Interviewer: The target is desulfoferrodoxin from Clostridiaceae, an iron protein, possibly shown here as one domain. Its sequence is: MFHNETSLIINLYILVCSKFKKIKGVIFMAEKNEIYKCNKCGIEVEILHKGDGVLTCCEKPMVLKSSFDGEGVAQEHIPKIEDLGNKVKVVVGAVRHPMTDTHHIEWIEIITGDGVCRKNLKVDSEPEVEFNFNRDEIVILREYCNIHGLWEINL
The binder is a 94-residue minibinder, and the starting design, our first baseline, reads: NEEITFEELEKMSREELKRLFSKTLEYMERAVEIIEEMGPPEDSAELEEIYDEFSSALIEAGNPNADDEEVERKLERVMEKYRRFLRRFLRRRQ

Folding the sequences together gives this model.
Amino acid sequence: MFHNETSLIINLYILVCSKFKKIKGVIFMAEKNEIYKCNKCGIEVEILHKGDGVLTCCEKPMVLKSSFDGEGVAQEHIPKIEDLGNKVKVVVGAVRHPMTDTHHIEWIEIITGDGVCRKNLKVDSEPEVEFNFNRDEIVILREYCNIHGLWEINL
Amino acid sequence: NEEITFEELEKMSREELKRLFSKTLEYMERAVEIIEEMGPPEDSAELEEIYDEFSSALIEAGNPNADDEEVERKLERVMEKYRRFLRRFLRRRQ
Repeated sequence: MFHNETSLIINLYILVCSKFKKIKGVIFMAEKNEIYKCNKCGIEVEILHKGDGVLTCCEKPMVLKSSFDGEGVAQEHIPKIEDLGNKVKVVVGAVRHPMTDTHHIEWIEIITGDGVCRKNLKVDSEPEVEFNFNRDEIVILREYCNIHGLWEINL
Repeated sequence: NEEITFEELEKMSREELKRLFSKTLEYMERAVEIIEEMGPPEDSAELEEIYDEFSSALIEAGNPNADDEEVERKLERVMEKYRRFLRRFLRRRQ
């Protein structure tokens, strides 16, 4: 409901403005592996090295994507992992996610202690992919939906 | 119902504060779009100007040479404009 969201926004911005000096260094620090997006032009970036400052695109701050960006459709988005021994199979999700032109999973990604492996998905394929890693090497499993944003779980 | 209190804000982790701030930016962008659909066009134009002013202040805040007190005052003025706008807008819709 627009009414409840506007009340939350007002209270948050009043609190932020009254404490801005204290939170500035927190809210402007980009951390490794974070995903930022420009909601105007659609450019999406992943942070390779931490840094201070305001990521800007189209003369606006870029928006940090997080697991709470979705609209509560968790059954289609929380990825599931199947251990196959020397590899894993990842499926999105408990209920099969759409893979249409207008609504699909764009990529699935694993984060290990040493790096990141991402596989892009094709429209009209199954929302699943395999990675040649042992299950115990994987720290974070995440996927990106073009409509519902970033979804991740810690393993 | 889920208003964030000053005490709750102070208890938030660094990661939680970043996520909340980013979510708020996203909601500001969506609010402009929603009001544009509802009309009249002068309301969406006014909100868009407020959002542009807010964005400019945030970008200035990221400048290492920026005066934090000047940025803070600018943000306070923008938020007061936003609060007044919403109060007017919601009053007309009751």
Where on the target does it sit?

Designer: Mostly on the helical stretch near the target's N-terminus, from Phe2 to Phe20, plus Val26 to Phe28 and nearby strands and loops. The surface is largely greasy, with target residues such as Phe2, Ile9, Leu12, Tyr13, Phe20 and Phe28. Charged residues lie among them: Lys24, Glu34, Lys60 and Lys65. The binder answers mainly with its helices 2, 3 and 4. Everything here, from the structures to the effects on binding, is estimated by computer modelling, and no experiment has tested it.

Interviewer: Trial 1 is T24S. If you can, tell me: does that swap make the binder less sticky toward the target?

Designer: Thr24, on binder helix 2, rests against the target's Ile9 and Leu12. The prediction is no, it stays about equally sticky, so the baseline doesn't change. Ser24 only grazes those two residues. Serine lacks threonine's methyl group, which probably explains the thinner contact, and the loss seems tolerable.

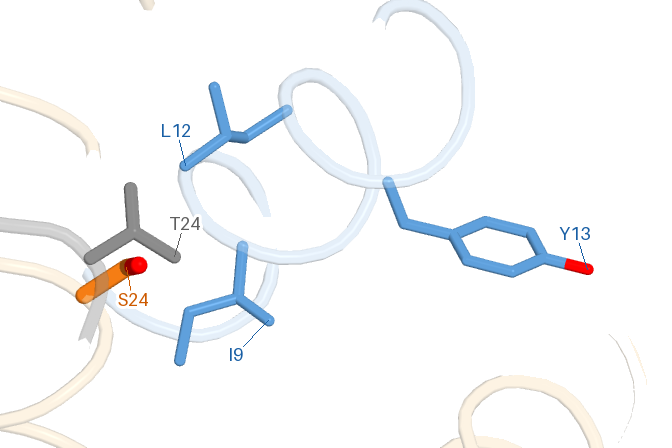
T24S in close-up, with the old side chain in gray, the new one in orange and target residues Ile9, Leu12 and Tyr13 in blue. Here and below, any dashes link polar atoms that lie close in one sampled model; the text follows the consensus of the predictions, so the two can differ.

Interviewer: Trial 2 is I59A. Were the binder to carry it, how would it fare relative to the baseline?

Designer: Ile59, on binder helix 3, lies against the target's Thr56 and Lys60. The variant is likely far worse, by prediction, and the baseline stays. Ala59 has only slight contact with target Val54 and Thr56, and nothing with Lys60. Alanine is probably too short to fill the space isoleucine occupied.

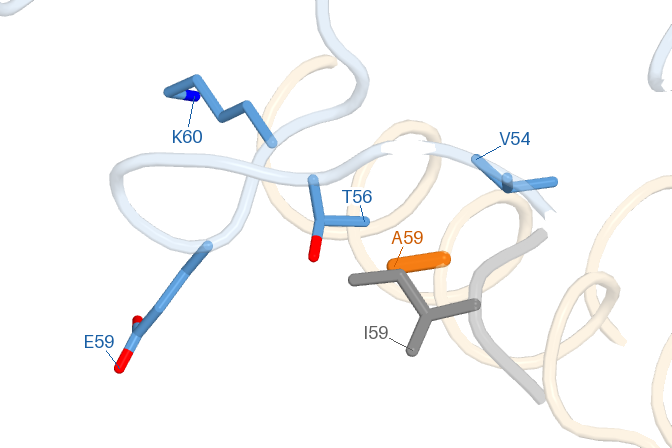
I59A beside target residues Val54, Thr56, Glu59 and Lys60.

Interviewer: For trial 3, I'm thinking about A61V + L86I. Worth it?

Designer: Ala61, on binder helix 3, touches target Phe20 and Phe28, and its backbone hydrogen-bonds to Lys24. Leu86, on helix 4, touches target Thr6. Not for binding: no real change is predicted, and neither swap is kept. Val61 holds all its old contacts and adds Lys24's side chain, while Ile86 moves to target Phe2. Elsewhere, the binder's Leu75 loses Phe20. Gains and losses may cancel, though the pair can't be separated.

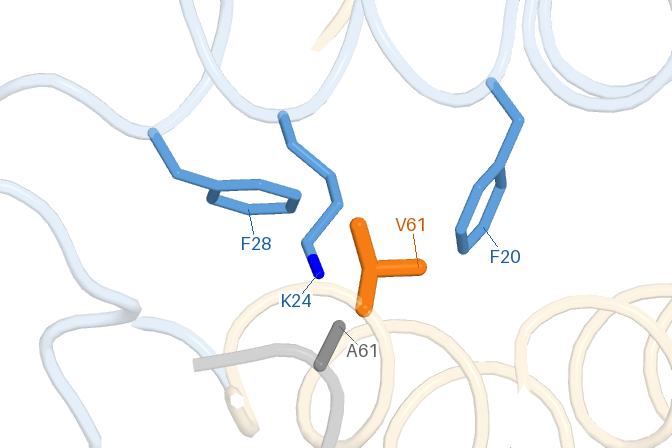
A61V, from the A61V + L86I variant, near target residues Phe20, Lys24 and Phe28.

Interviewer: Trial 4 is E76I. Describe the change in predicted affinity.

Designer: Glu76, on binder helix 4, sits against the target's Cys17. Predicted affinity holds steady, so we keep the same baseline. Ile76 contacts both Cys17 and Tyr13 of the target, but the binder's Ala61 loses its contact with Phe20. A greasy side chain plausibly suits this surface, yet any benefit appears to be offset.

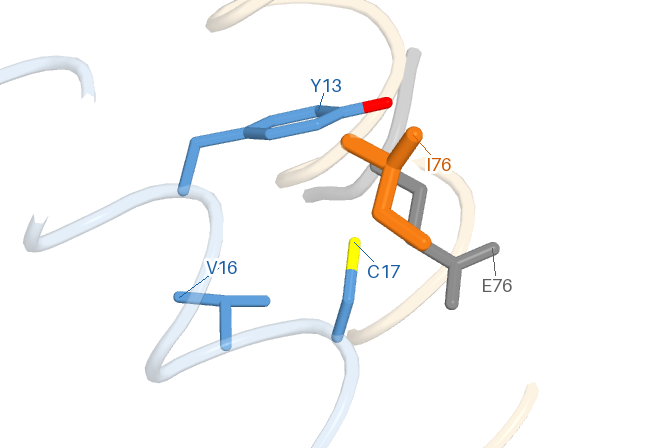
E76I with target residues Tyr13, Val16 and Cys17.

Interviewer: Trial 5 returns to position 61. Briefly: A61R and binding?

Designer: In the baseline, Ala61 still has target Phe20 and Phe28 beside it, and its backbone bond to Lys24. No effect is predicted, and the swap isn't adopted. Arg61 keeps Phe28 and the backbone bond but trades Phe20 for Val16. Arginine's long carbon chain can probably lie along a greasy surface, which may be why the added charge does no predicted harm.

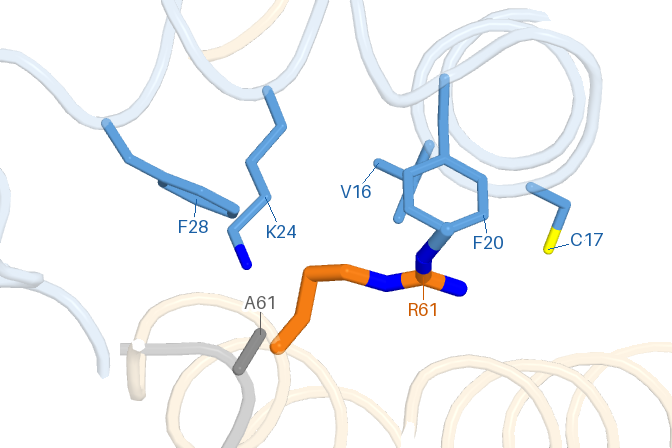
A61R among target residues Val16, Cys17, Phe20, Lys24 and Phe28.

Interviewer: Trial 6 is K18W + F89M. With both swaps, does the binder become less sticky?

Designer: Lys18, on binder helix 2, does a lot. It touches target Val26, Ile27 and Leu64, hydrogen-bonds to the backbone of Met29 and forms a salt bridge with Glu34. Phe89, on helix 4, rests against target Phe2. Yes, much less sticky, according to the prediction, and the baseline stands. The model gives no placement reliable enough to read new contacts from. Tryptophan has no charge to offer Glu34, which may matter, but F89M came along too, so the blame can't be assigned.

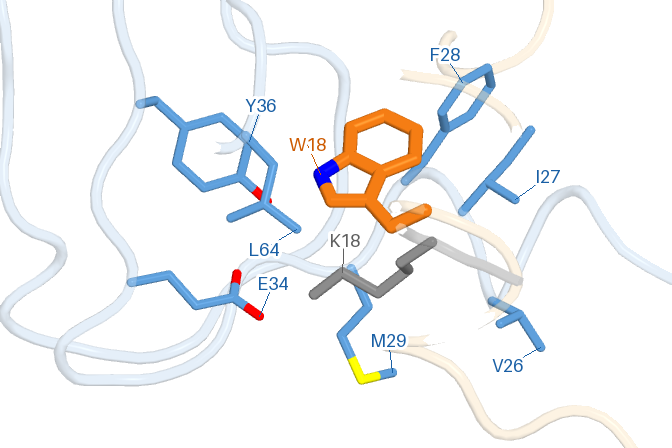
K18W, laid onto the earlier design's pose, with target residues Val26, Ile27, Phe28, Met29, Glu34, Tyr36 and Leu64.

Interviewer: Trial 7 is S22M. How would that compare with the baseline?

Designer: Ser22, on binder helix 2, touches target Leu64 and hydrogen-bonds to its backbone. The variant is likely on par, so the swap is not carried forward. Met22 still touches Leu64 but makes no hydrogen bond. Methionine's larger greasy surface probably makes up for the lost polar contact.

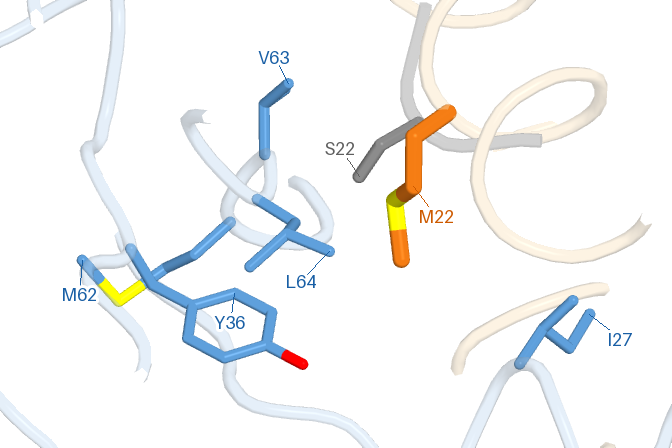
S22M near target residues Ile27, Tyr36, Met62, Val63 and Leu64.

Interviewer: Trial 8: I'm considering F21Y. Is it worth making?

Designer: Phe21, on binder helix 2, contacts the target's Ile27 and Phe28. Probably, yes: a gain in binding is predicted, and F21Y joins the baseline. Tyr21 keeps both contacts and adds target Leu12. The aromatic ring is retained and only a hydroxyl is new, so the hydroxyl presumably helps, although the model shows no hydrogen bond from it to the target.

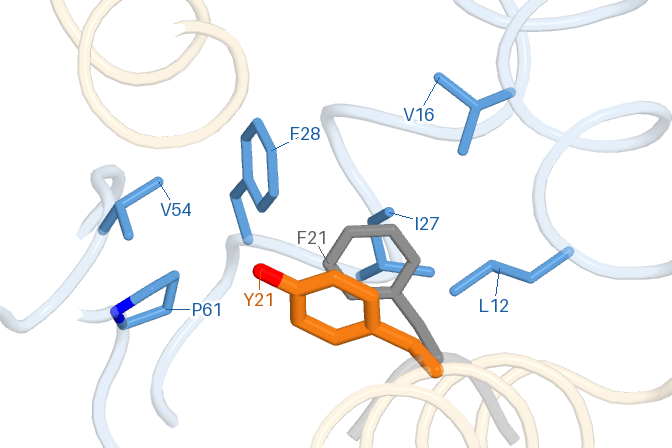
F21Y with target residues Leu12, Val16, Ile27, Phe28, Val54 and Pro61.

Interviewer: Trial 9 builds on that with L17Q + E29D. What happens to predicted affinity?

Designer: Both positions are on binder helix 2. Leu17 rests against target Val26, and Glu29 hydrogen-bonds to target Asn39. Predicted affinity rises, and both swaps enter the baseline beside F21Y. Gln17 now touches target Leu15 and Ile27. Asp29 keeps Asn39 and gains a salt bridge with Lys60. That pairing of opposite charges is a plausible contributor, but the swaps arrive together and the credit can't be divided.

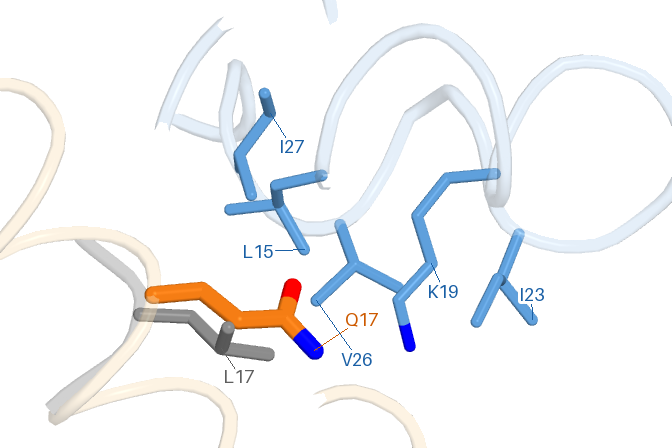
L17Q, from the L17Q + E29D variant, near target residues Leu15, Lys19, Ile23, Val26 and Ile27.

Interviewer: Trial 10 is E10M + S22N. Briefly, what about binding?

Designer: Glu10, on binder helix 1, has no steady target contact. Ser22 now touches Leu64 without the hydrogen bond. The pair is predicted to impair binding, so the baseline remains. Met10 reaches target Leu15 and Ser18, and Asn22 both touches Leu64 and hydrogen-bonds to its backbone. Yet the binder's Glu2 loses its backbone bond to Asn11, and Tyr27 loses its bond to the backbone of Phe2. Those losses may outweigh the local gains, and which swap causes them is unclear.

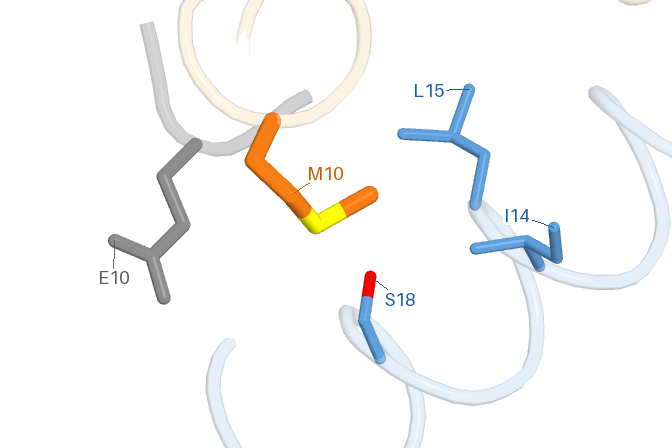
E10M, from the E10M + S22N variant, with target residues Ile14, Leu15 and Ser18.

Interviewer: Trial 11 is F6R + T24S. Less sticky, or not?

Designer: Phe6, on binder helix 1, contacts target Ile14. Thr24 now touches Leu8, Ile9 and Leu12, and hydrogen-bonds to the backbone of Leu8. Yes, less sticky is the prediction, and neither swap is kept. Arg6 leaves Ile14 for Ser18, while Ser24 loses only Ile9. T24S alone made no predicted difference on the earlier baseline, so suspicion falls on putting a charge where a greasy ring sat. The baseline has changed since, so that isn't proof.

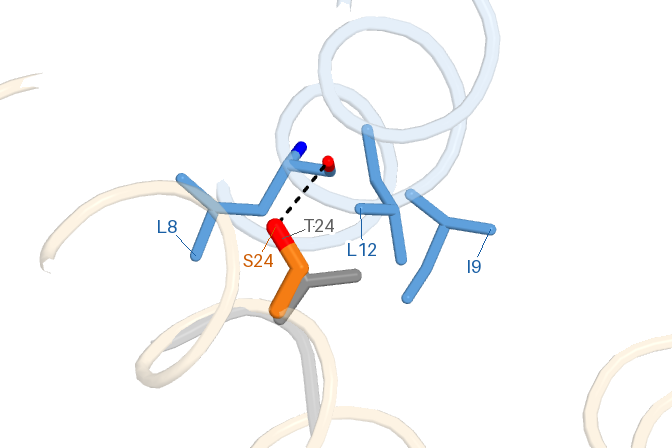
T24S, from the F6R + T24S variant, beside target residues Leu8, Ile9 and Leu12.

Interviewer: Trial 12 is R14K + M79S. How would that binder fare?

Designer: Arg14, on binder helix 2, touches target Val26 and forms a salt bridge with Glu31. Met79, on helix 4, covers target Ile9, Ile10 and Tyr13. Likely worse than the baseline, by prediction, so nothing changes there. Lys14 keeps Val26 but not the salt bridge, and Ser79 keeps only Tyr13. Serine is small and polar, a poor stand-in for methionine on a greasy patch, but either swap could be responsible.

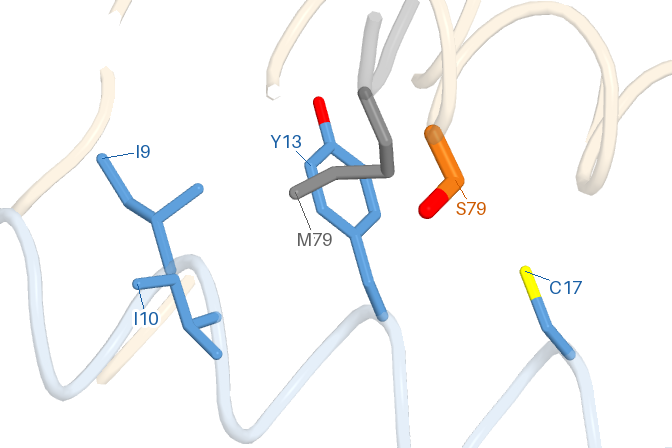
M79S, from the R14K + M79S variant, with target residues Ile9, Ile10, Tyr13 and Cys17.

Interviewer: Trial 13: what about I4F + F54A? Would you make them?

Designer: Ile4, in the binder's N-terminal loop, touches target Asn11 and hydrogen-bonds to it through its backbone. Phe54, on helix 3, rests against target Ile9 and Leu12. Probably not: binding is predicted to fall, and the baseline is kept. Phe4 still touches Asn11 but lacks the backbone bond, and Ala54 reaches nothing steadily. Losing the large ring at 54 is a likely cost, though I4F may share the blame.

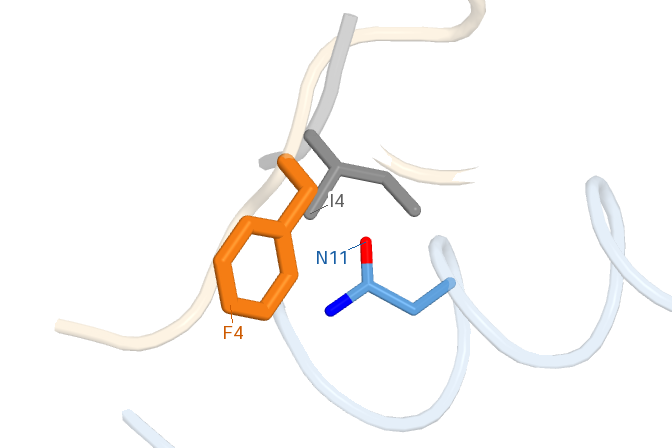
I4F, from the I4F + F54A variant, next to target residue Asn11.

Interviewer: Trial 14 is I34M. Which way does predicted affinity move?

Designer: Ile34, on binder helix 2, contacts the target's Met1. Predicted affinity holds steady, and the baseline is unchanged. Met34 touches target Phe2 instead. One greasy contact replaces another, which fits the flat result.

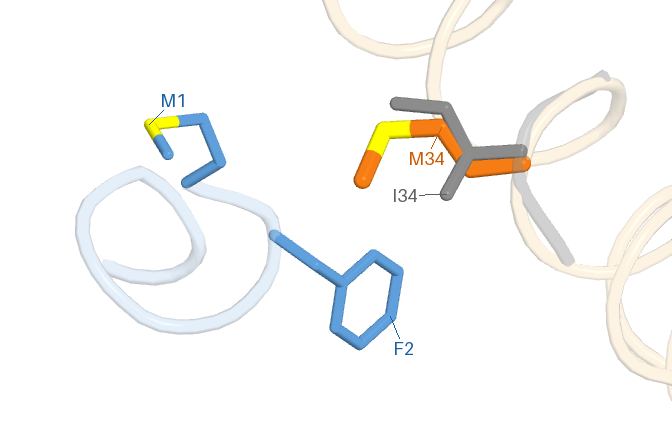
I34M with target residues Met1 and Phe2.

Interviewer: Trial 15 is Y27N + L75I. The short version?

Designer: Tyr27, on binder helix 2, hydrogen-bonds to the backbone of target Phe2 and touches Phe2, Glu5, Leu8 and Ile9. Leu75, on helix 4, contacts target Tyr13 and Phe20. The pair is predicted to impair binding and goes no further. Asn27 just brushes Leu8, and Ile75 just brushes Val16. Asparagine can't replace tyrosine's broad ring, a probable cause, but L75I also gives up contact.

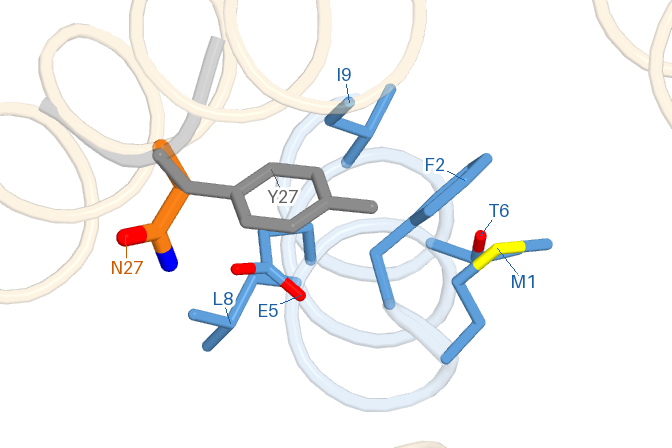
Y27N, from the Y27N + L75I variant, among target residues Met1, Phe2, Glu5, Thr6, Leu8 and Ile9.

Interviewer: Trial 16 is L25F + E72F. Does the binder lose stickiness?

Designer: Leu25, on binder helix 2, touches target Pro61 and Val63. Glu72, on helix 4, touches target Phe20. Yes, a large loss is predicted, and the baseline holds. Phe25 keeps Pro61 but not Val63, and Phe72 shifts to Cys17. Elsewhere, the binder's Glu26 loses its hydrogen bond to Asn39. Extra bulk may fit badly here, but these contacts don't fully explain so large a drop, or say which swap drives it.

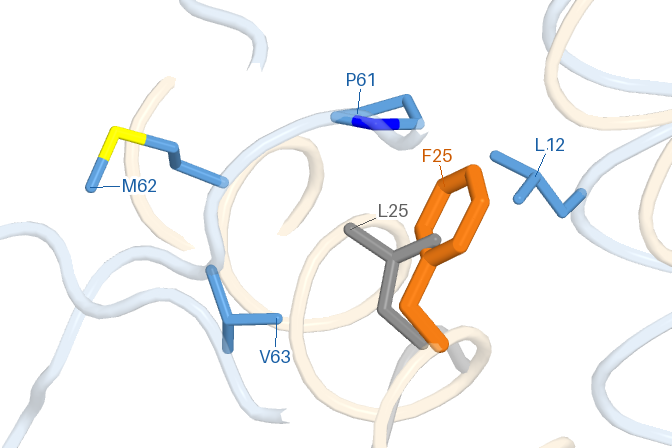
L25F, from the L25F + E72F variant, near target residues Leu12, Pro61, Met62 and Val63.

Interviewer: Trial 17 is L90R. Where would that land against the baseline?

Designer: Leu90, near the end of binder helix 4, rests against target His3. Likely on par, so the swap is left out. Arg90 gives up His3 and hydrogen-bonds to target Thr6. A polar contact probably stands in for the greasy one.

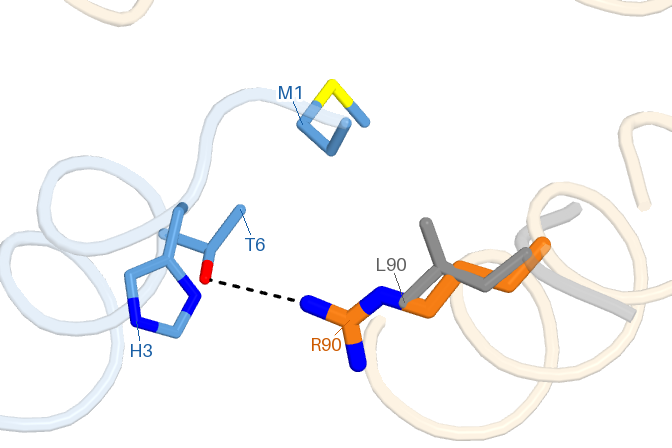
L90R with target residues Met1, His3 and Thr6.

Interviewer: Trial 18 is Y21F, which undoes an earlier swap. Worth it?

Designer: Tyr21 currently touches target Leu12 and Phe28. Probably not: binding is predicted to fall, and Tyr21 stays. Phe21 touches both and Ile27 as well, so its own contacts don't explain the drop. The missing hydroxyl is the only direct change, and the result agrees with the gain predicted for F21Y.

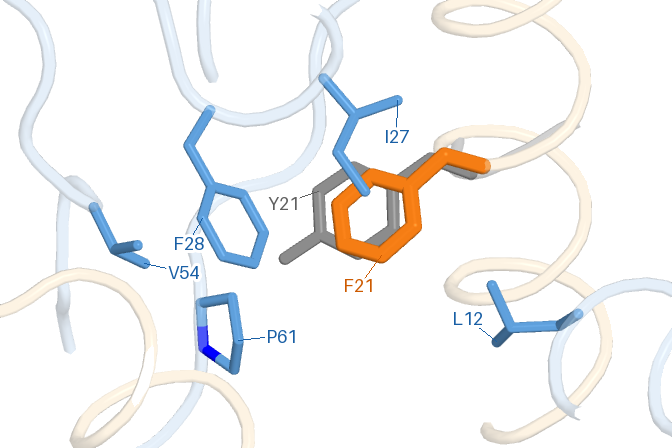
Y21F beside target residues Leu12, Ile27, Phe28, Val54 and Pro61.

Interviewer: So which design ends up best?

Designer: The start plus F21Y, L17Q and E29D. It is predicted to bind far better than the starting design. Its sequence is: NEEITFEELEKMSREEQKRLYSKTLEYMDRAVEIIEEMGPPEDSAELEEIYDEFSSALIEAGNPNADDEEVERKLERVMEKYRRFLRRFLRRRQ

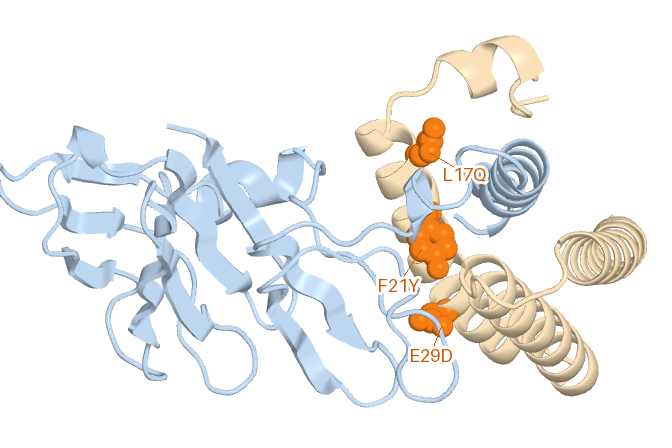
The whole final complex, with the target in pale blue, the binder in pale orange and the side chains that differ from the start as orange spheres.

Interviewer: What, then, does this target want from a binder?

Designer: The predictions favor a greasy face with well-placed charges. The clearest lessons come from swaps tried alone. Position 59 wants a side chain with isoleucine's reach, not alanine. Position 21 wants an aromatic ring with a hydroxyl: tyrosine beats phenylalanine in both directions, even though the contacts don't show why.

Other lessons are less certain because swaps came in pairs. Keeping Phe6, Phe54, Tyr27, Leu75 and Met79 looks sensible, since they cover the target's greasy helical surface, and each paired trial that replaced one was predicted to bind worse. Leu25 also looks worth keeping, and extra bulk there is a risk. Among the charges, Lys18 faces Glu34, Arg14 faces Glu31 and Asp29 faces Lys60. The models favor keeping these pairings, though no trial isolates any of them. Gln17 belongs to the favored design too, but its own share is unknown.

Some positions look forgiving. Position 61 accepts arginine, and valine in a pair; 34 and 22 accept methionine, 76 isoleucine and 90 arginine. Serine at 24 was neutral alone, on the starting design. These positions may suit changes made for other reasons, such as solubility. What to avoid is trimming large greasy side chains at the center, or giving up a charge that has a partner on the target. And count contacts with caution: at position 21, the residue with more of them was predicted to be the weaker choice.